# Designing a nanobody against pyridoxamine 5'-phosphate oxidase

The target is pyridoxamine 5'-phosphate oxidase, or possibly one domain of it; the enzyme of this name makes the active form of vitamin B6.

Target sequence: MPTDTFRAIELLGRIPYGRVSASRRALPFTTVTRHLVLDDGRLMLRLHRGYDYHRALDGSVVAYEADNVNSGAADTWSVQFTGTARVAAPAAAERERFGATPRLADGEPFDPVFLRIEPEFVTLHWLTEVPAHHLAHSA

The binder is a nanobody, a single antibody domain that reaches its target through three loops, CDR1, CDR2 and CDR3. Residues are numbered sequentially along each chain as shown.

Starting binder sequence: QVQLVESGGGLVRTGGSLRLSCAASGSTSDIFLTKWYRQAPGLQREWIATISYFGGTEYASSVEGRFTGSRENEETVYLYLNNLEPEDTAVYYCEVRILFSGKSYWGQGTQVTVSS

Structure prediction before any mutation:
Amino acid sequence: MPTDTFRAIELLGRIPYGRVSASRRALPFTTVTRHLVLDDGRLMLRLHRGYDYHRALDGSVVAYEADNVNSGAADTWSVQFTGTARVAAPAAAERERFGATPRLADGEPFDPVFLRIEPEFVTLHWLTEVPAHHLAHSA
Amino acid sequence: QVQLVESGGGLVRTGGSLRLSCAASGSTSDIFLTKWYRQAPGLQREWIATISYFGGTEYASSVEGRFTGSRENEETVYLYLNNLEPEDTAVYYCEVRILFSGKSYWGQGTQVTVSS
């Protein structure tokens, strides 16, 4: 549904991180990525090149997920989609919107590499009326 | 394919107000964002406002507090120009960005002229 897709993409724009999943040599992996929602709703991902995940992601159909479950909000959402990821350089304005990189990744200087994904099969889930006892124990 | 028509421009005194509209026709259901720009003679086109599908707005600092954007529906957005100054004299354009396509469409522009 177009409205559900637009809402899901808007929610992805509220948070800076998600998780990308794919297969490498027939084994699944998942890694956290910094993402940016582009002005047409496609996503750009920023990864550390030294982890080498970008080689497995480039040209692959991937799964992506992001959510607000740790935000403390009473109602939580999750967005998931599939899409083909491609290594791509961000435009100058997009690079500015990503902001500064972390200084280190596992003790090594962070070396950014970027991928772009067009979301397909976008799904949005809501958890509502969540009992507050778990939230009350958060520091 | 989307066509855009801006309207509502005109001649106004300093301190005056105008309402611009951006009307889209054609395949409008995939419009993700609408953006407003302006271009004064001899200058580069300047982004001034973004209106999202759900009506969220963002403004350039040069117009924040004076200009207000709103979305009426999928086809029509407005830009309210308040407390206009001669420096706001420009052709005002809207642009729509199409979901997931990298494509955008532009209107022909509407002239705003602010006299002292």

The site on the target combines a helix, with F6, R7, I9 and E10 along it, and a strand-and-loop stretch containing D39, D40, G41 and R42. In the starting binder, F54 (CDR2) and L99 (CDR3) lie against F6, and K35 (CDR1) and R97 (CDR3) form salt bridges with D39. F100 (CDR3) sits among T5, I9, G41, R42, E118 and P119, and its backbone hydrogen-bonds to the backbone of D40.

Structures and effects alike are computed, not measured: every verdict below rests on how a structure prediction model rates the interface. "The template" means the best design so far, from which the next one is made.

## Design 1: D30->N, S52->N, Y53->R

Together, these substitutions in CDR1 and CDR2 are computed to be favorable. D30 sits at the fringe of target F6, and N30 stays there without its negative charge. S52 has no steady partner, whereas N52 comes within light reach of target E10. At 53, the ring of Y gives way to the long, charged chain of R, which still rests against F6. A possible reason for the gain is that N52 offers a polar group to the charged E10, but the three changes are not separated. All three enter the template.

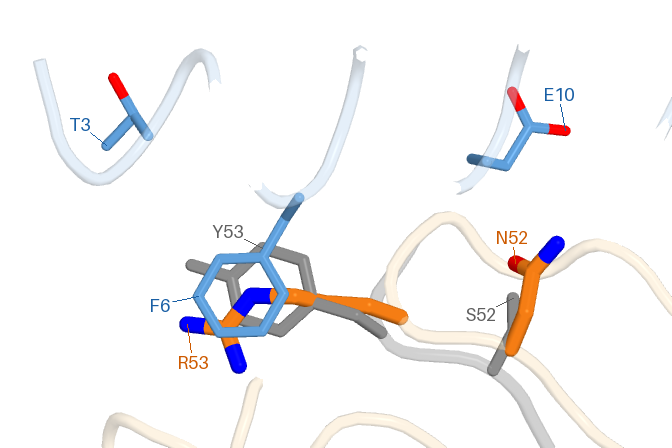
Close-up of Y53->R and S52->N, with the old side chains gray, the new ones orange, and target residues T3, F6 and E10 blue. Only one of the repeated predictions is pictured each time, with dashes for its possible hydrogen bonds; the text follows the consensus of the predictions, so the two can differ.

## Design 2: R53->Y, F54->W

This CDR2 pair makes a poorer predicted binder than the template. Y53 restores the starting residue and still lies against target F6. W54 is a larger aromatic than F54, yet it keeps the same neighbors, F6, R7 and E10. The contacts therefore do not explain the drop, and either substitution could be responsible. The template keeps R53 and F54.

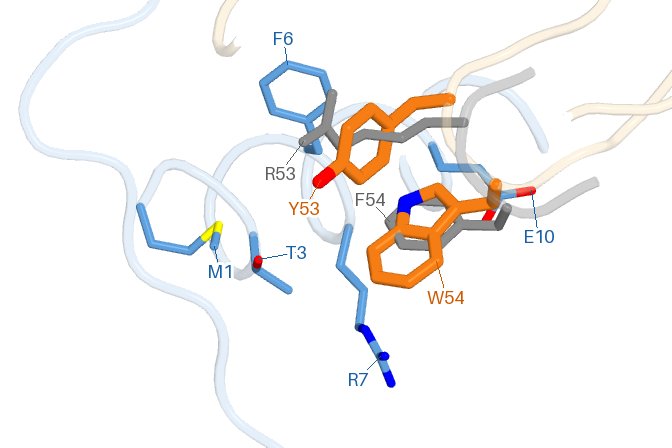
Close-up of F54->W and R53->Y, with target residues M1, T3, F6, R7 and E10.

## Design 3: F32->P, L99->R, F100->L

This combination is far inferior to the template by the score. In the template, F32 (CDR1) nestles among target F6, I9, D39, D40 and G41, L99 covers F6, and F100 fills its place between T5, I9, G41 and the E118–P119 loop. The variant's placement is too uncertain for its new contacts to be read. One inference is that P32 and L100 sacrifice two aromatic rings at well-used positions, while R99 brings charge to a greasy contact. None of the three is carried forward.

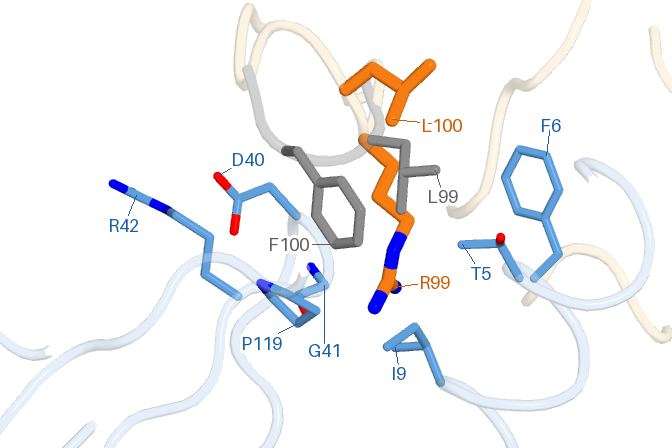
Close-up of F100->L and L99->R, laid onto the earlier design's pose, with target residues T5, F6, I9, D40, G41, R42 and P119.

## Design 4: G56->S, S101->G

These two substitutions are predicted to improve binding. Position 56 (CDR2) has no steady target contact before or after. S101 (CDR3) only grazes target D40, and G101 grazes D40 and R42. The clearer change is next door: the backbone of F100 gains a hydrogen bond to R42, while its ring gives up T5 and I9. Removing the side chain at 101 may leave the loop room to settle this way, though S56 cannot be ruled out as a contributor. Both changes join the template.

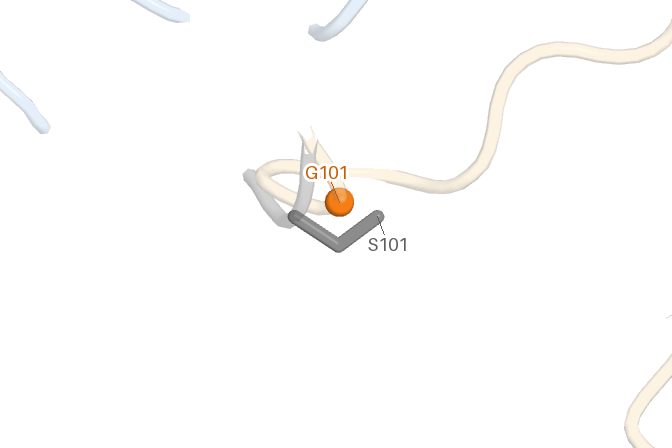
Close-up of S101->G, where no target residue is close enough to be drawn.

## Design 5: S29->H, I98->W, F100->Y

Here the three substitutions are predicted to weaken binding severely. H29 stays at the edge of target F6, as S29 does, and W98 skims D40 much like I98. Y100 looks well placed: it touches I9, G41, R42, E118 and P119, and its side chain adds a hydrogen bond to the backbone of P119. Meanwhile, the backbone of G102 loses its hydrogen bond to D40. That loss seems small beside so large a fall, so the contacts leave the result mostly unexplained. The template retains S29, I98 and F100.

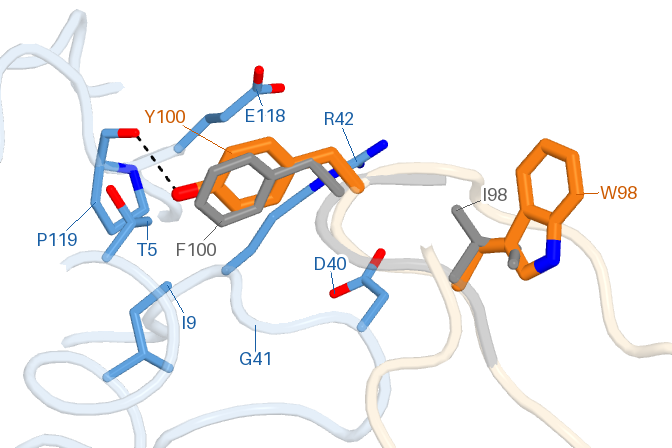
Close-up of F100->Y and I98->W, with target residues T5, I9, D40, G41, R42, E118 and P119.

## Design 6: I31->K, N52->V, L99->F

By the score, this trio is greatly inferior. In the template, I31 (CDR1) lightly meets target F6, N52 sits near E10, and L99 covers F6. No dependable placement emerges for the variant, so what K31, V52 and F99 touch is unknown. V52 does replace a polar side chain with a greasy one near charged E10, which may be part of the cost. The template is unchanged.

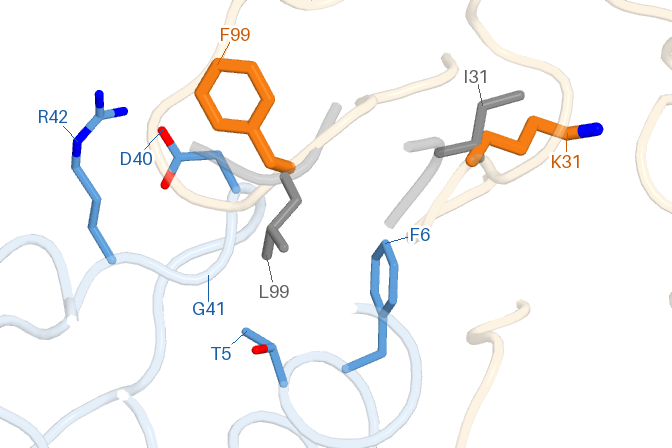
Close-up of L99->F and I31->K, laid onto the earlier design's pose, with target residues T5, F6, D40, G41 and R42.

## Design 7: F54->Y, L99->Y

Two tyrosines, one in CDR2 and one in CDR3, give a much poorer predicted binder. F54 normally lies across target F6, R7 and E10, with L99 also on F6. The variant's pose is again unreliable. The added hydroxyls may fit poorly against F6, although F99 in the previous design has none and fares badly too, in different company. F54 and L99 remain in the template.

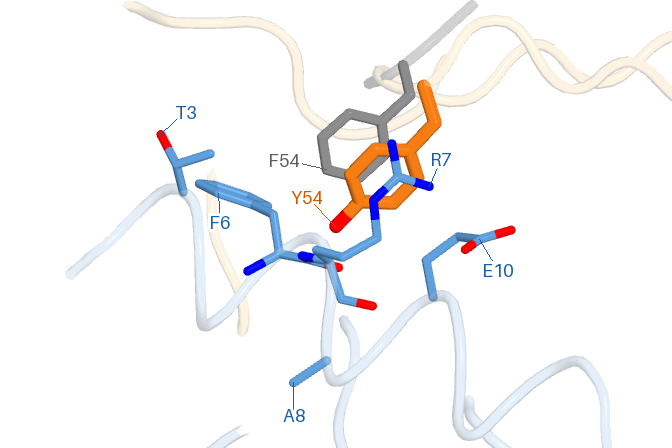
Close-up of F54->Y, laid onto the earlier design's pose, with target residues T3, F6, R7, A8 and E10.

## Design 8: N30->W, F54->Y, I98->R

This set is computed to be strongly unfavorable, even though its pose can be read. Y54 keeps F6, R7 and E10 and adds a side-chain hydrogen bond to the backbone of R7. N52 gains a hydrogen bond to E10, and F100 regains I9. W30 and R98 remain peripheral, near F6 and D40 respectively. Against these gains, F32 loses D39, D40 and G41, and that is the likeliest visible cost. All three substitutions are dropped.

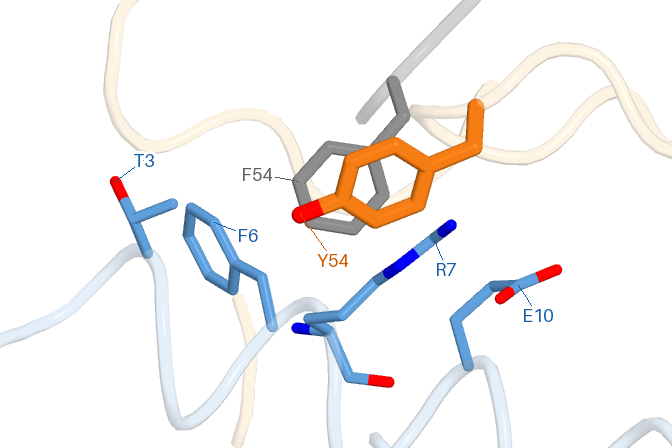
Close-up of F54->Y, with target residues T3, F6, R7 and E10.

## Design 9: F54->D, L99->F

The score places this pair far below the template. F54 offers a greasy ring to target F6 beside R7 and E10; D54 would offer a short, negatively charged side chain instead. With no trustworthy pose, the inference rests on chemistry alone: an acid suits neither aromatic F6 nor acidic E10. F99 may add to the loss. The template stands.

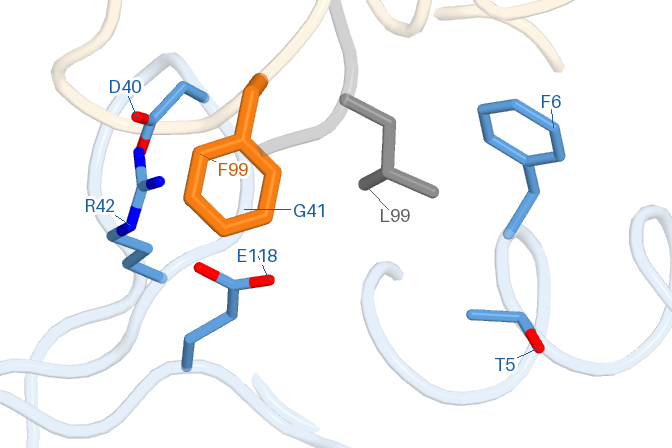
Close-up of L99->F, laid onto the earlier design's pose, with target residues T5, F6, D40, G41, R42 and E118.

## Design 10: I31->P, F32->D, L99->I

Binding is predicted to be greatly impaired by this combination. F32 is the CDR1 ring surrounded by target F6, I9, D39, D40 and G41, and D32 would place a negative charge near two aspartates. Repulsion is a reasonable suspicion, but the pose is unreliable. P31 and I99 also alter positions that meet F6, so the blame cannot be divided. The template keeps I31, F32 and L99.

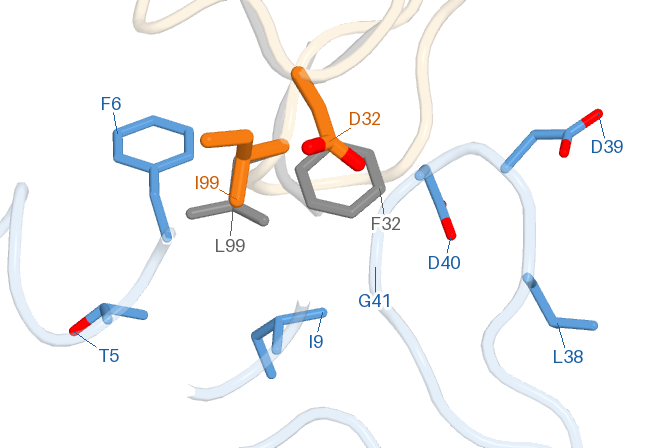
Close-up of F32->D and L99->I, laid onto the earlier design's pose, with target residues T5, F6, I9, L38, D39, D40 and G41.

## Design 11: T34->H, G102->D, S104->A

This design is a better predicted binder than the template. H34 (CDR1) and A104 (CDR3) have no steady target contact, like the residues they replace. At 102, the backbone hydrogen bond to target D40 disappears, and D102 forms a salt bridge with R42. F100 also regains T5, and the backbone of G101 hydrogen-bonds to R42. The pairing of opposite charges is a likely contributor, though the other two changes are not isolated from it. All three are carried forward.

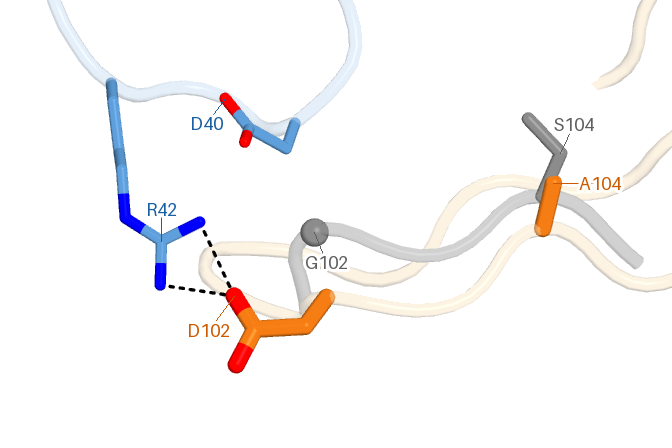
Close-up of G102->D and S104->A, with target residues D40 and R42.

## Design 12: I31->V, R53->M

The pair is predicted to weaken binding by a wide margin. V31 is slightly smaller than I31 and still brushes target F6. M53 also lies against F6, as R53 does, but carries no positive charge. Losing that charge may matter, yet the contacts show nothing that matches the size of the drop. I31 and R53 stay.

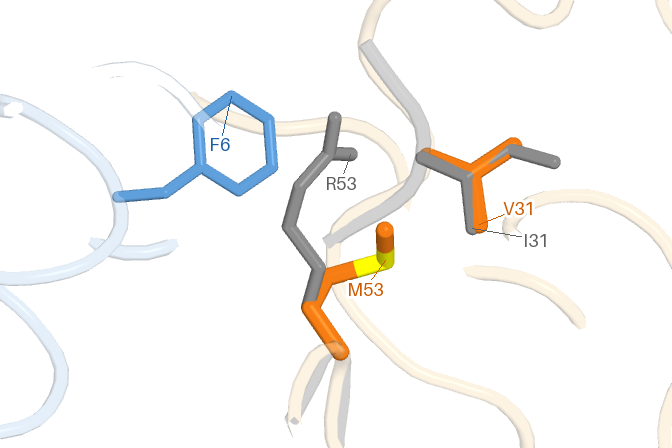
Close-up of R53->M and I31->V, with target residue F6.

## Design 13: F32->Y, L33->D, F54->W

This combination proves far inferior by the score. Y32 keeps target I9, D39, D40 and G41 but loses F6. L33 (CDR1) rests against D39, while D33 has no steady contact. W54 retains F6, R7 and E10. Like charges at D33 and target D39 probably disfavor their approach, though the other substitutions may also contribute. The template does not change.

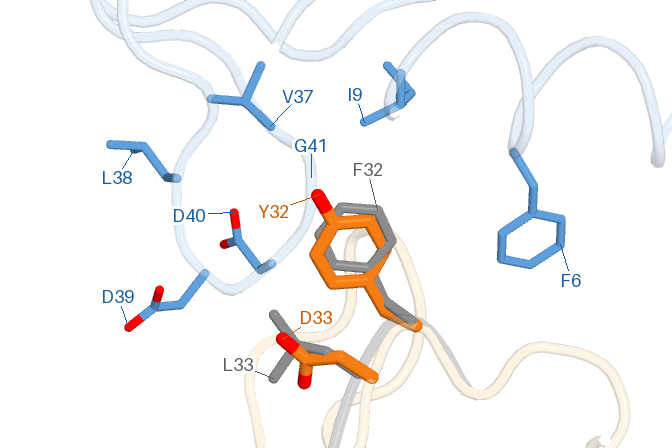
Close-up of F32->Y and L33->D, with target residues F6, I9, V37, L38, D39, D40 and G41.

## Design 14: L33->D, F54->Y

These substitutions are computed to be markedly unfavorable. Y54 gains hydrogen bonds to target D4 and to the backbone of R7 while keeping F6, R7 and E10, and R97 now also reaches D40. D33, however, only skirts D39, where L33 made a firm contact. Charge repulsion is again the plausible cost, and the new hydrogen bonds do not offset the overall loss. L33 and F54 are retained.

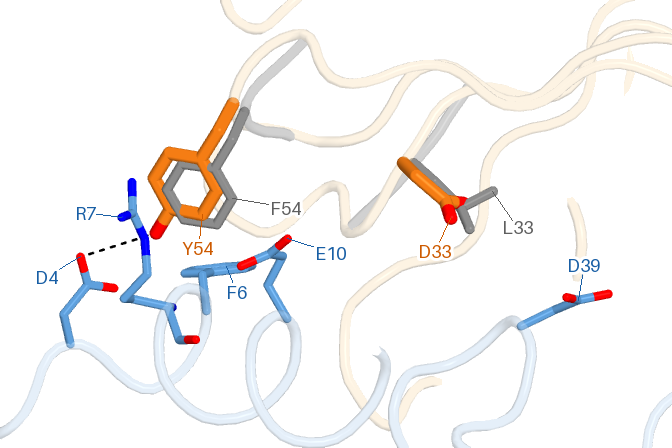
Close-up of F54->Y and L33->D, with target residues D4, F6, R7, E10 and D39.

## Design 15: K35->N, R53->A

Relative to the template, this pair is predicted to impair binding. N35 replaces the salt bridge to target D39 with a hydrogen bond. A53 still meets F6 with a much smaller side chain, and F54 picks up P2. The binder's own E95 now sits close to D39, like charge near like charge. Losing the positive charge of K35 is a reasonable explanation, but R53->A may share the blame. Neither substitution is kept.

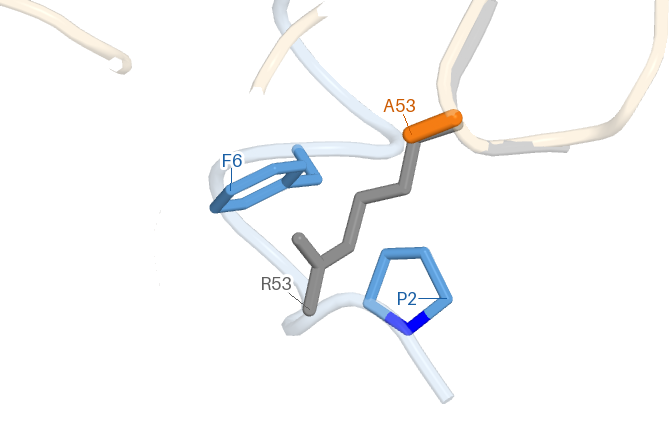
Close-up of R53->A, with target residues P2 and F6.

## The best design

The template after Design 11 remains the best. It carries D30->N, T34->H, S52->N, Y53->R, G56->S, S101->G, G102->D and S104->A, and is predicted to bind far better than the starting binder.

Final binder sequence: QVQLVESGGGLVRTGGSLRLSCAASGSTSNIFLHKWYRQAPGLQREWIATINRFGSTEYASSVEGRFTGSRENEETVYLYLNNLEPEDTAVYYCEVRILFGDKAYWGQGTQVTVSS

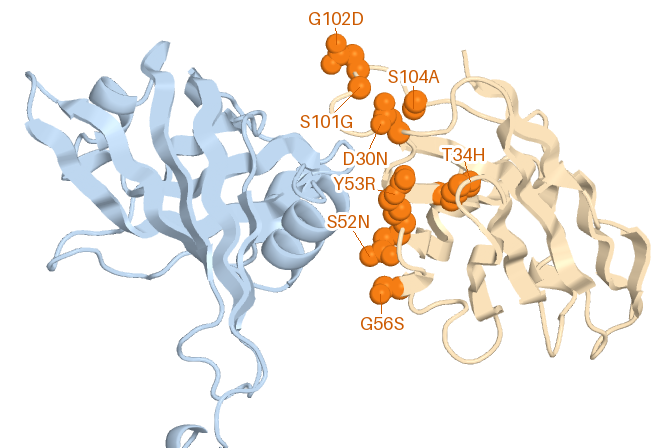
The whole final complex, with the target pale blue, the binder pale orange, and the side chains that differ from the start shown as orange spheres.

## What this target wants from a binder

The predictions favor greasy side chains around target F6. F54 and L99 supply them, and every replacement tried at either position scores worse, always alongside other changes. Even the closely similar F54->Y and L99->I appear only in losing designs, so shape may matter as well as greasiness.

F32 and F100 are the aromatic anchors between the helix and the D39–R42 stretch. The predictions favor keeping both as F: Y at either position appears only in much poorer designs, again in company.

Around D39, they favor positive charge at K35 and a greasy L33. Avoid acids here, since both designs with D33 fall far. By R42 the preference reverses, and D102 suits the basic partner.

At the CDR2 edge, R53 is the favored residue; Y, M and A each accompany a loss. N52 appears to suit the neighborhood of E10. Small G101 is also worth keeping, though its benefit is not separated from that of S56.

The broad lesson is to match charge locally, protect the greasy contacts, and distrust an added hydrogen bond as proof of improvement. Because the substitutions came in groups, each preference is a hypothesis to test singly, and whether any of these designs really binds remains unknown.